# A helical minibinder against shikimate kinase from Mycetocola reblochoni

The target is shikimate kinase from Mycetocola reblochoni, an enzyme of the pathway that supplies aromatic amino acids.

Target sequence: MPRPLAVLIGPMGVGKTRLGKRVAKRLGVPFTDTDKVVVAAHGPITDIFAEHGEDWFRGVESETVLAALEGDGIVSLGGGAVLHPATRAALAGHTVVFLTSPAEAVLARIDLGKRPLLRDDPGAWERIFREREPVYRALASHTVDTSGRPMEHVVDTIVALVAPARDTTTKTATAEPAAEEAP

The binder is a 71-residue miniprotein that meets the target with two helices.

Starting design: MEENLTPEERRAAKLRRLRDFMIDIQFYLDEYFDEEGEDSGGDDSDAYEEEAQKQIEKLIRLLRRAEAAMA

This is the structural model for those sequences.
Amino acid sequence: MPRPLAVLIGPMGVGKTRLGKRVAKRLGVPFTDTDKVVVAAHGPITDIFAEHGEDWFRGVESETVLAALEGDGIVSLGGGAVLHPATRAALAGHTVVFLTSPAEAVLARIDLGKRPLLRDDPGAWERIFREREPVYRALASHTVDTSGRPMEHVVDTIVALVAPARDTTTKTATAEPAAEEAP
Amino acid sequence: MEENLTPEERRAAKLRRLRDFMIDIQFYLDEYFDEEGEDSGGDDSDAYEEEAQKQIEKLIRLLRRAEAAMA
Repeated sequence: MPRPLAVLIGPMGVGKTRLGKRVAKRLGVPFTDTDKVVVAAHGPITDIFAEHGEDWFRGVESETVLAALEGDGIVSLGGGAVLHPATRAALAGHTVVFLTSPAEAVLARIDLGKRPLLRDDPGAWERIFREREPVYRALASHTVDTSGRPMEHVVDTIVALVAPARDTTTKTATAEPAAEEAP
Repeated sequence: MEENLTPEERRAAKLRRLRDFMIDIQFYLDEYFDEEGEDSGGDDSDAYEEEAQKQIEKLIRLLRRAEAAMA
């Protein structure tokens, strides 16, 4: 049964989707953004919330994560997905990469004009992160700080963590069989 | 439990939880539509940015209606 090479978790604004796409491309595997899957199945998240509320969204989000964990490739979760107990339980035994960043670095990168809720409450990102951080850390196989370096270096780091986790090499140091199955 | 909270404190806590959820959605919308615009080769990037702003404005209206209903 296939399993993801890695599941990316962490707070909003640290680049999970952009990093996940690039890691998946580098490894030649699919990338699944579970928020996109929810939107594809149920429509825009704002409409889901307006019609059904937060608890319904979190339930659908959890079902989507559980289904994605039966696939392959790289999977990214929304920042609040780990709040659901079924999602936390399902992540046991998976390779989970917690992508983190200091609040200052996130706030320096973002355009507050595009984020009026955060503009009106600039401490909210850090407050939400602090509430969730114990959950992220309890789930994490690896923690990667995304700040202070080019995205390509962060991608390299994640690839190195994920690639050695697959049993695809002949154990010749860092030398790898170039071919997947052919001699 | 919330039984130690006054009705006003309980309402404020519910609004804060809702606001935190909507902050999650705000970040998702901005990142998603930026990535979709880049993936489309740039020709549709203005349309994706406009859609993101529409959804964020809707989110703000939903929050403000919830705040007013609890006032």

The site is largely helical and combines hydrophobic surfaces with many charged groups. On the target, one stretch runs from D35 to R58 and includes T46, F49 and F57. Another runs from K114 through P116 and L117 to I128 and R132, and the M12–G13 loop and the basic R18 and K21 also border the binder. Helix 1 of the binder makes most of the starting contacts, while helix 2 reaches target T46, F49 and P116.

All structures and outcomes here come from computer prediction, and none is a laboratory measurement. Each variant is built on, and compared with, the best design so far, called the current lead. Replacements always refer to the binder.

## The end of helix 1 and its neighbours on helix 2

With E35D and E38D together, the modelled interaction stays about the same. Near the end of helix 1, binder E35 forms salt bridges with target R18 and K21, whereas the shorter D35 pairs with K21 and K36. Binder D38 turns a marginal contact with R18 into a salt bridge. This basic patch seems to offer several interchangeable partners, and the starting design remains the current lead.

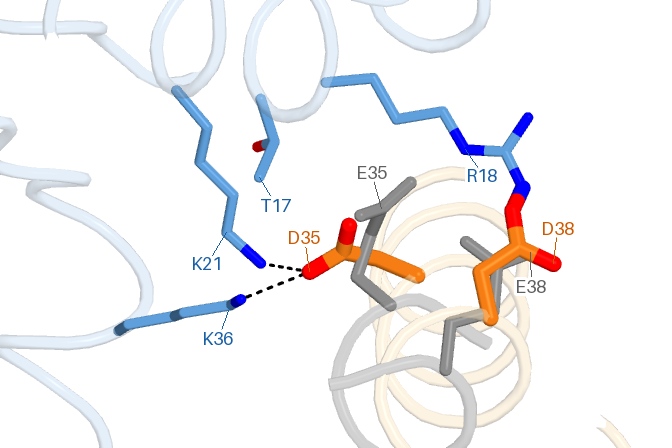
Binder replacements E35D and E38D beside target R18, K21 and K36, with old side chains gray, new ones orange and target residues blue. Dashes in these pictures mark polar contacts in a single prediction; a bond that most other predictions lack is treated as absent in the text.

The variant carrying R19I and Q53Y is expected to be a much weaker binder. Binder R19, on helix 1, only grazes target L117, D120 and D121, and Q53, on helix 2, only grazes K114. The variant cannot be placed reliably on the target, so its contacts are unknown. The faint original contacts do not explain so large a loss, and both replacements are dropped.

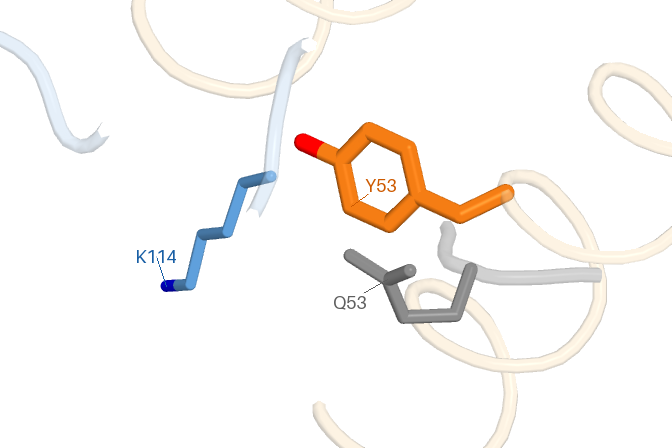
Q53Y near target K114, with the variant superimposed on the earlier design's pose.

E31Q combined with L62Y leaves predicted affinity essentially unchanged. On helix 1, binder E31 hydrogen-bonds to the backbone of target G13, and Q31 bonds to T17 instead. On helix 2, Y62 rests against target F49 and A50 just as the leucine does. One hydrogen bond apparently substitutes for another while the larger ring finds no new partner, and neither change is kept.

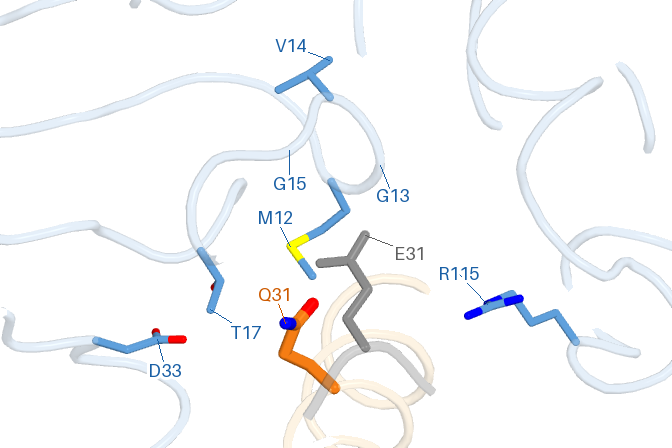
E31Q beside target M12, G13, V14, G15, T17 and R115.

A52L, on helix 2, is expected to enhance affinity. The alanine has no consistent contact with the target, and the leucine only brushes target R115, so direct contacts hardly account for the gain. The larger side chain may help support the binder's helices near this loop. The variant becomes the current lead.

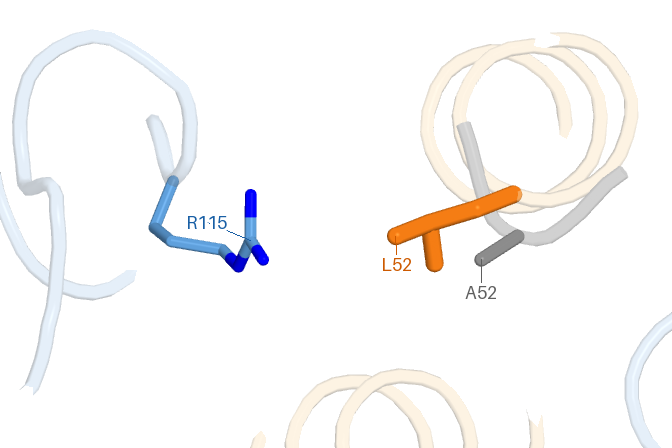
A52L next to target R115.

## The face toward target F49, R58 and R127

When R17N and F21E are introduced together on helix 1, the modelled interface deteriorates. Binder R17 forms salt bridges with target E54 and D55, which asparagine cannot make. Binder F21 lies against target F49, E54, F57 and R58. E21 gives up the aromatic contacts and pairs with R58 and R132, but it sits close to the like charge of E54, and binder D24 loses its bridge to R58. The new acid may simply compete with its neighbour, although either replacement could cause the loss. Both are discarded.

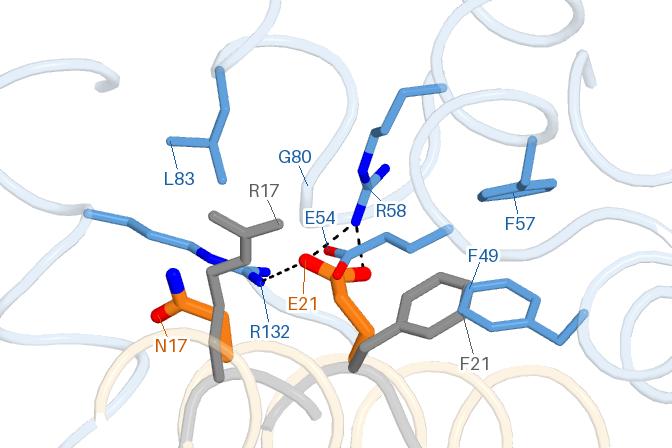
F21E and R17N among target F49, E54, F57, R58 and R132.

Pairing F21Y with E31N is expected to hurt. Binder Y21 retains the phenylalanine's partners, target F49, E54, F57 and R58. N31 gains a hydrogen bond to target T17, where E31 in the current lead only skims the loop. These contacts offer no clear explanation, though the tyrosine hydroxyl might be costly to bury. The current lead is retained.

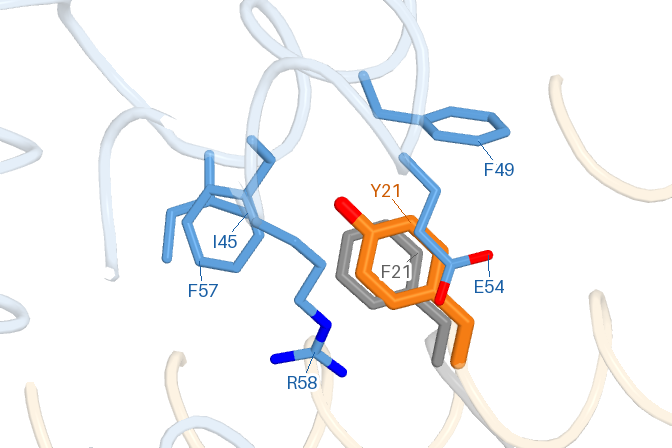
F21Y with target I45, F49, E54, F57 and R58.

R16Q makes no appreciable difference to the modelled interaction. Binder R16, on helix 1, is close to target R127, another positive charge. Glutamine removes that apparent repulsion but makes little contact with R127 itself. The charge clash seems to cost little here, and the replacement is not adopted.

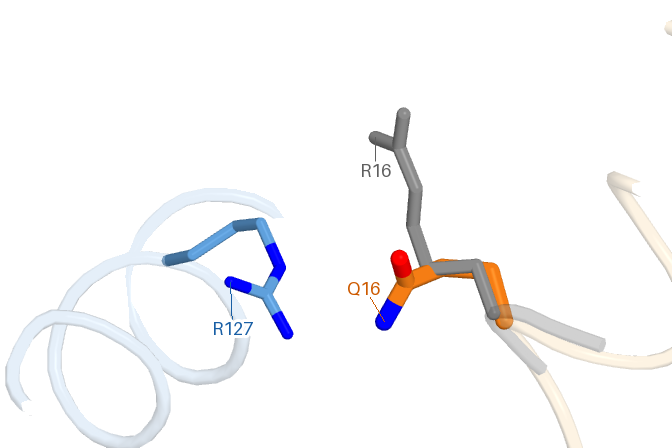
R16Q opposite target R127.

## Charged positions along helix 1

The modelled interaction gets stronger with D30V. Binder D30 lies against target R115 and forms a salt bridge with it, whereas V30 makes nonpolar contact with both K114 and R115. Around it, binder Q26 gains a hydrogen bond to the backbone of target L117, F27 reaches R115, and D34 pairs with K114. Lysine and arginine have long hydrocarbon stems, and covering these may be worth more than the original ion pair. D30V joins A52L in the current lead.

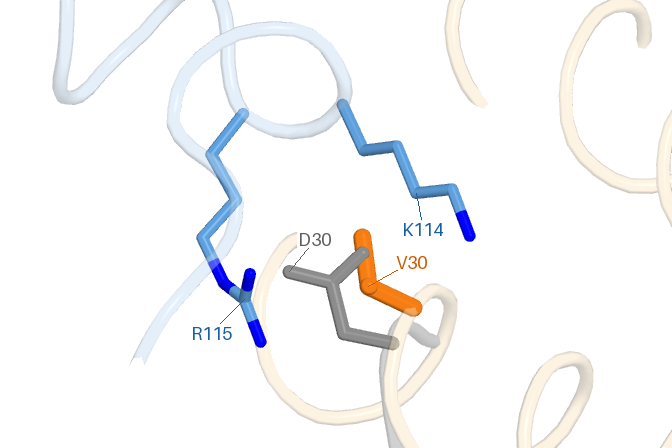
D30V against target K114 and R115.

R19V together with L52V is expected to reduce affinity. Neither arginine nor valine at binder position 19 holds a steady target contact, and shortening L52 removes only a light touch on target K114. The contacts therefore explain little. Valine favors helices less than either original residue, which could matter, and the earlier gain from A52L is consistent with a preference for leucine there. Neither replacement is carried forward.

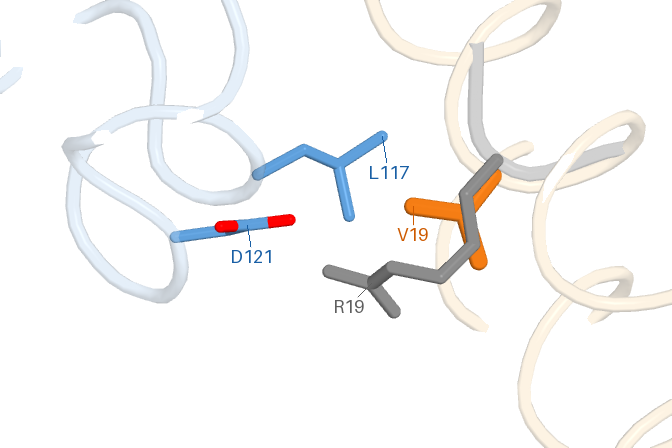
R19V near target L117 and D121.

D24V is expected to give a weaker binder. Binder D24, in the middle of helix 1, forms salt bridges with target R58 and R132. Valine trades these for nonpolar contact with M12 and I128, presumably leaving the arginines without a nearby counter-charge. The same exchange that suits position 30 thus appears unsuitable here, and the aspartate stays.

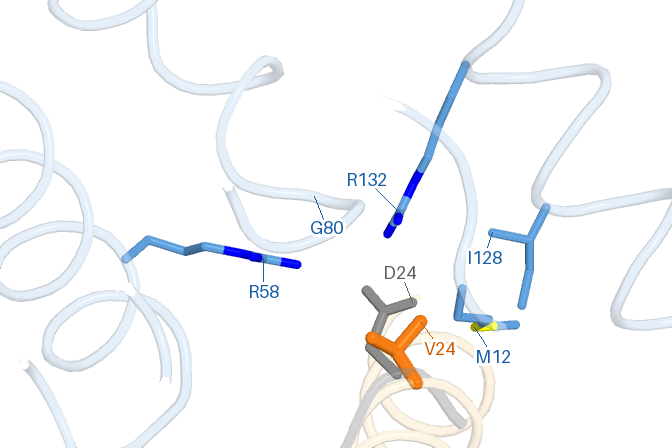
D24V among target M12, R58, I128 and R132.

The conservative E36D also weakens the modelled interaction. Neither acid at binder position 36 contacts the target steadily in this background, but neighbouring E35 loses its salt bridge to target K21. The effect may be indirect, since aspartate supports a helix less well than glutamate. The current lead keeps E36.

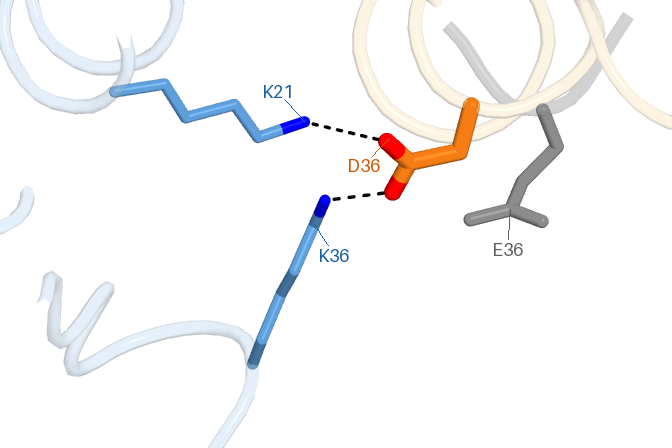
E36D near target K21 and K36.

## Around target T46, F49 and P116

Q55K, on helix 2, is expected to hurt. Binder Q55 hydrogen-bonds to target T46, while K55 forms a salt bridge with D47. Binder K58 meanwhile loses both its own bridge to D47 and its contact with T46, and I56 leaves P116. The new lysine seems to take over a partner that is already engaged, so it adds little to offset the lost hydrogen bond. It is not retained.

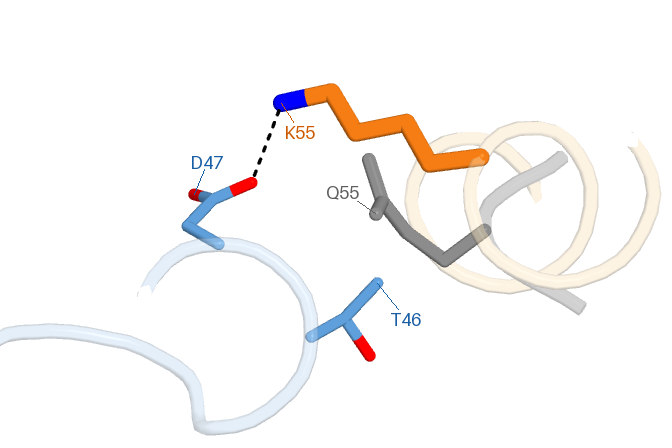
Q55K beside target T46 and D47, with the old binder superimposed on the new pose.

With D20T and F21D on helix 1, the modelled interaction gets weaker. Binder T20 keeps the contact with target I128 and avoids the like charge of E131, but forfeits the salt bridge to R127. D21 still touches F49 and pairs with R58, yet loses F57 and brings negative charge close to E54. The variant is set aside. Every variant that replaces F21 fares worse in the predictions, which suggests a preference for phenylalanine, although each also carries a second change.

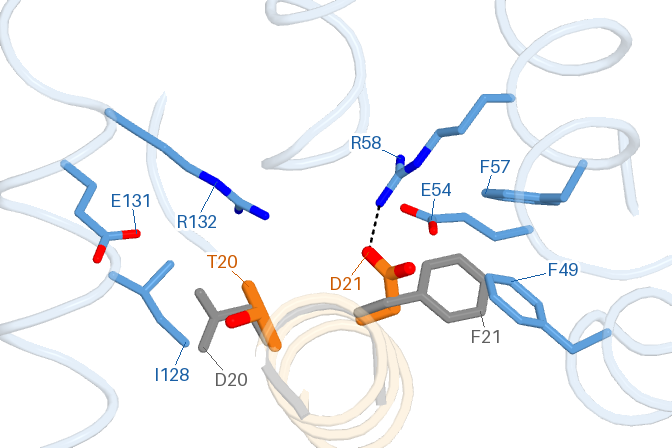
F21D and D20T with target F49, E54, F57, R58, I128 and E131.

The modelled interface deteriorates with I56Q. Binder I56, on helix 2, rests against the ring of target P116, and glutamine exchanges this for a hydrogen bond to the backbone of K114. An exposed hydrogen bond competes with water and probably repays less than covering the proline does. Isoleucine remains.

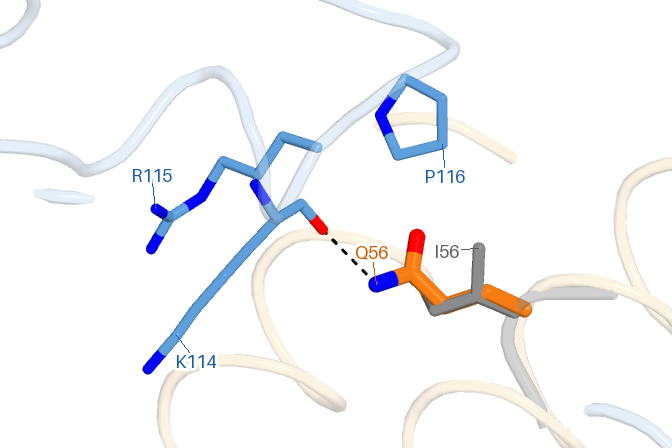
I56Q beside target K114, R115 and P116.

M22A and L62V together are expected to make a stronger binder. Both shorten side chains that meet target F49, one from each helix. Binder A22 only brushes F49 and L117, while V62 keeps F49 and A50 but loses T46. Binder I25 and L59 now reach F49, and I60 reaches L117. Less bulk may let the surrounding residues settle more closely around the target's ring, though the two contributions cannot be separated. Both enter the current lead.

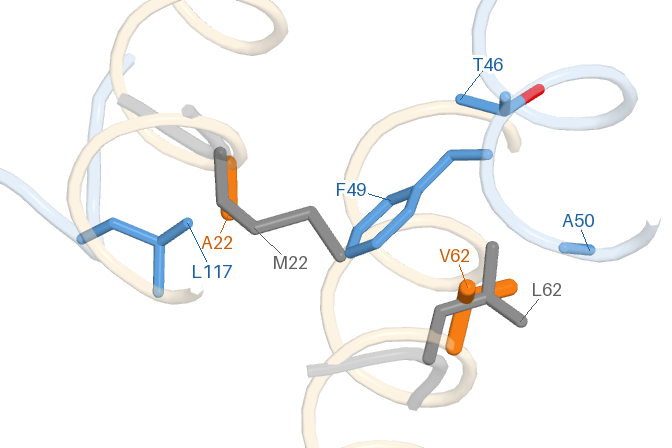
L62V and M22A around target T46, F49, A50 and L117.

## The L117 surface and the basic rim

Combining R16Q with Q26M on helix 1 is expected to help. Binder Q16 stays against target R127 without the like-charge pairing, but gives up a salt bridge to E131. Binder Q26 touches target R115 and L117 and hydrogen-bonds to the L117 backbone. Methionine loses that bond and extends the nonpolar contact to L118, while binder I23 gains L117 and F27 gains V106. Because R16Q alone is neutral in an earlier background, the better hydrophobic fit of M26 is the likelier cause. The pair is carried into the current lead.

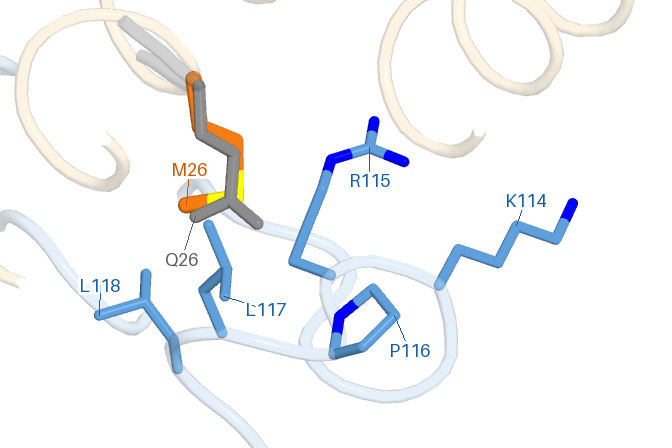
Q26M alongside target R115, P116, L117 and L118.

E38L leaves the modelled interface about as good as before. At the end of helix 1, the salt bridge from binder E38 to target R18 gives way to nonpolar contact with the same arginine. Either kind of contact seems adequate at this edge, and the glutamate is kept.

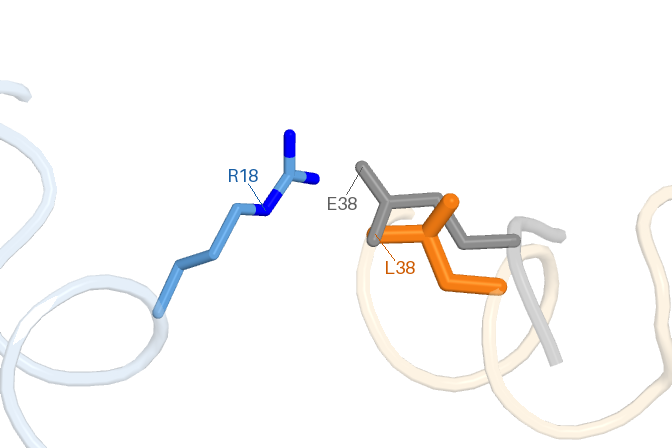
E38L next to target R18.

D39E with A47K is expected to have little effect on affinity. Binder D39 has no steady partner in the current lead, and the longer E39 reaches target K21 to form a salt bridge. Position 47, on helix 2, makes no lasting target contact as alanine or lysine. Another ion pair on the rim apparently adds little, and neither replacement is adopted.

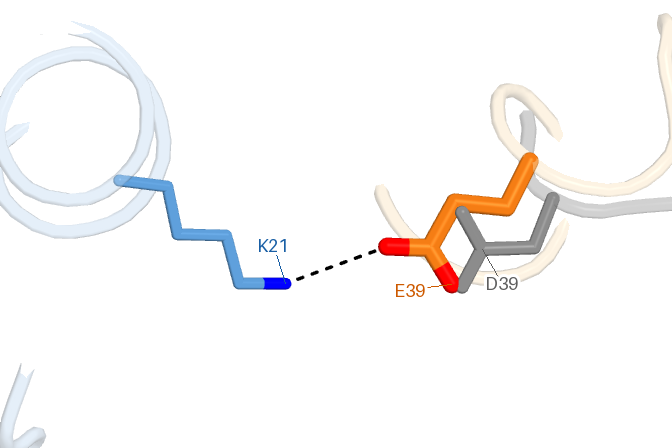
D39E near target K21.

## What the target asks of a binder

The best design overall carries R16Q, M22A, Q26M, D30V, A52L and L62V. It is predicted to be a far stronger binder than the starting design, and its interface is modelled with confidence.

Final design: MEENLTPEERRAAKLQRLRDFAIDIMFYLVEYFDEEGEDSGGDDSDAYEEELQKQIEKLIRVLRRAEAAMA

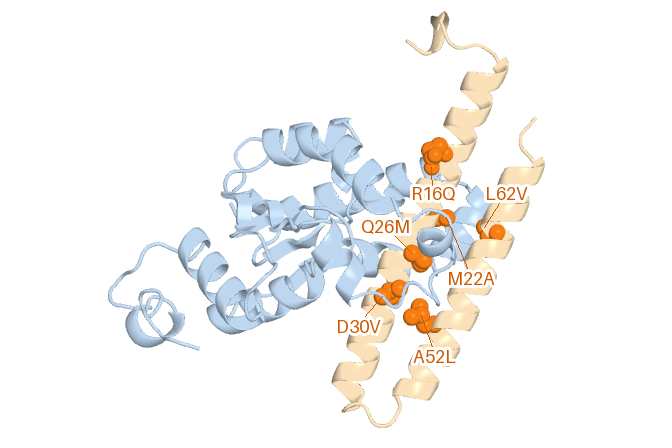
The final complex, with the target pale blue, the binder pale orange and side chains that differ from the start shown as orange spheres.

The predictions favor a mainly hydrophobic face on helix 1. Binder F21 lies against target F49 and F57, and I23, M26 and V30 cover the surface formed by R115, L117, L118 and I128. Binder I25, F27 and Y28 also carry the interface, with F27 reaching M12, V106, I110 and W125, although these positions remain untested. Around target F49, the small pair A22 and V62 is favored, alongside L18, L59 and L63. On helix 2, the predictions also prefer leucine at 52, glutamine over lysine at 55, and isoleucine over glutamine at 56.

Charge is favored at particular places. The clearest case is binder D24, whose acid engages target R58 and R132. Binder R17, D20 and K58 keep their bridges to target E54, R127 and D47, while rearranging the acids that face R18 and K21 at positions 35, 38 and 39 brings no predicted gain. The modelled outcomes argue against acids at position 21, new charges that compete for an engaged partner, and shortening E36 to aspartate. They also advise caution at positions 19 and 53, where the combined R19I and Q53Y brings a large predicted loss despite little contact with the target.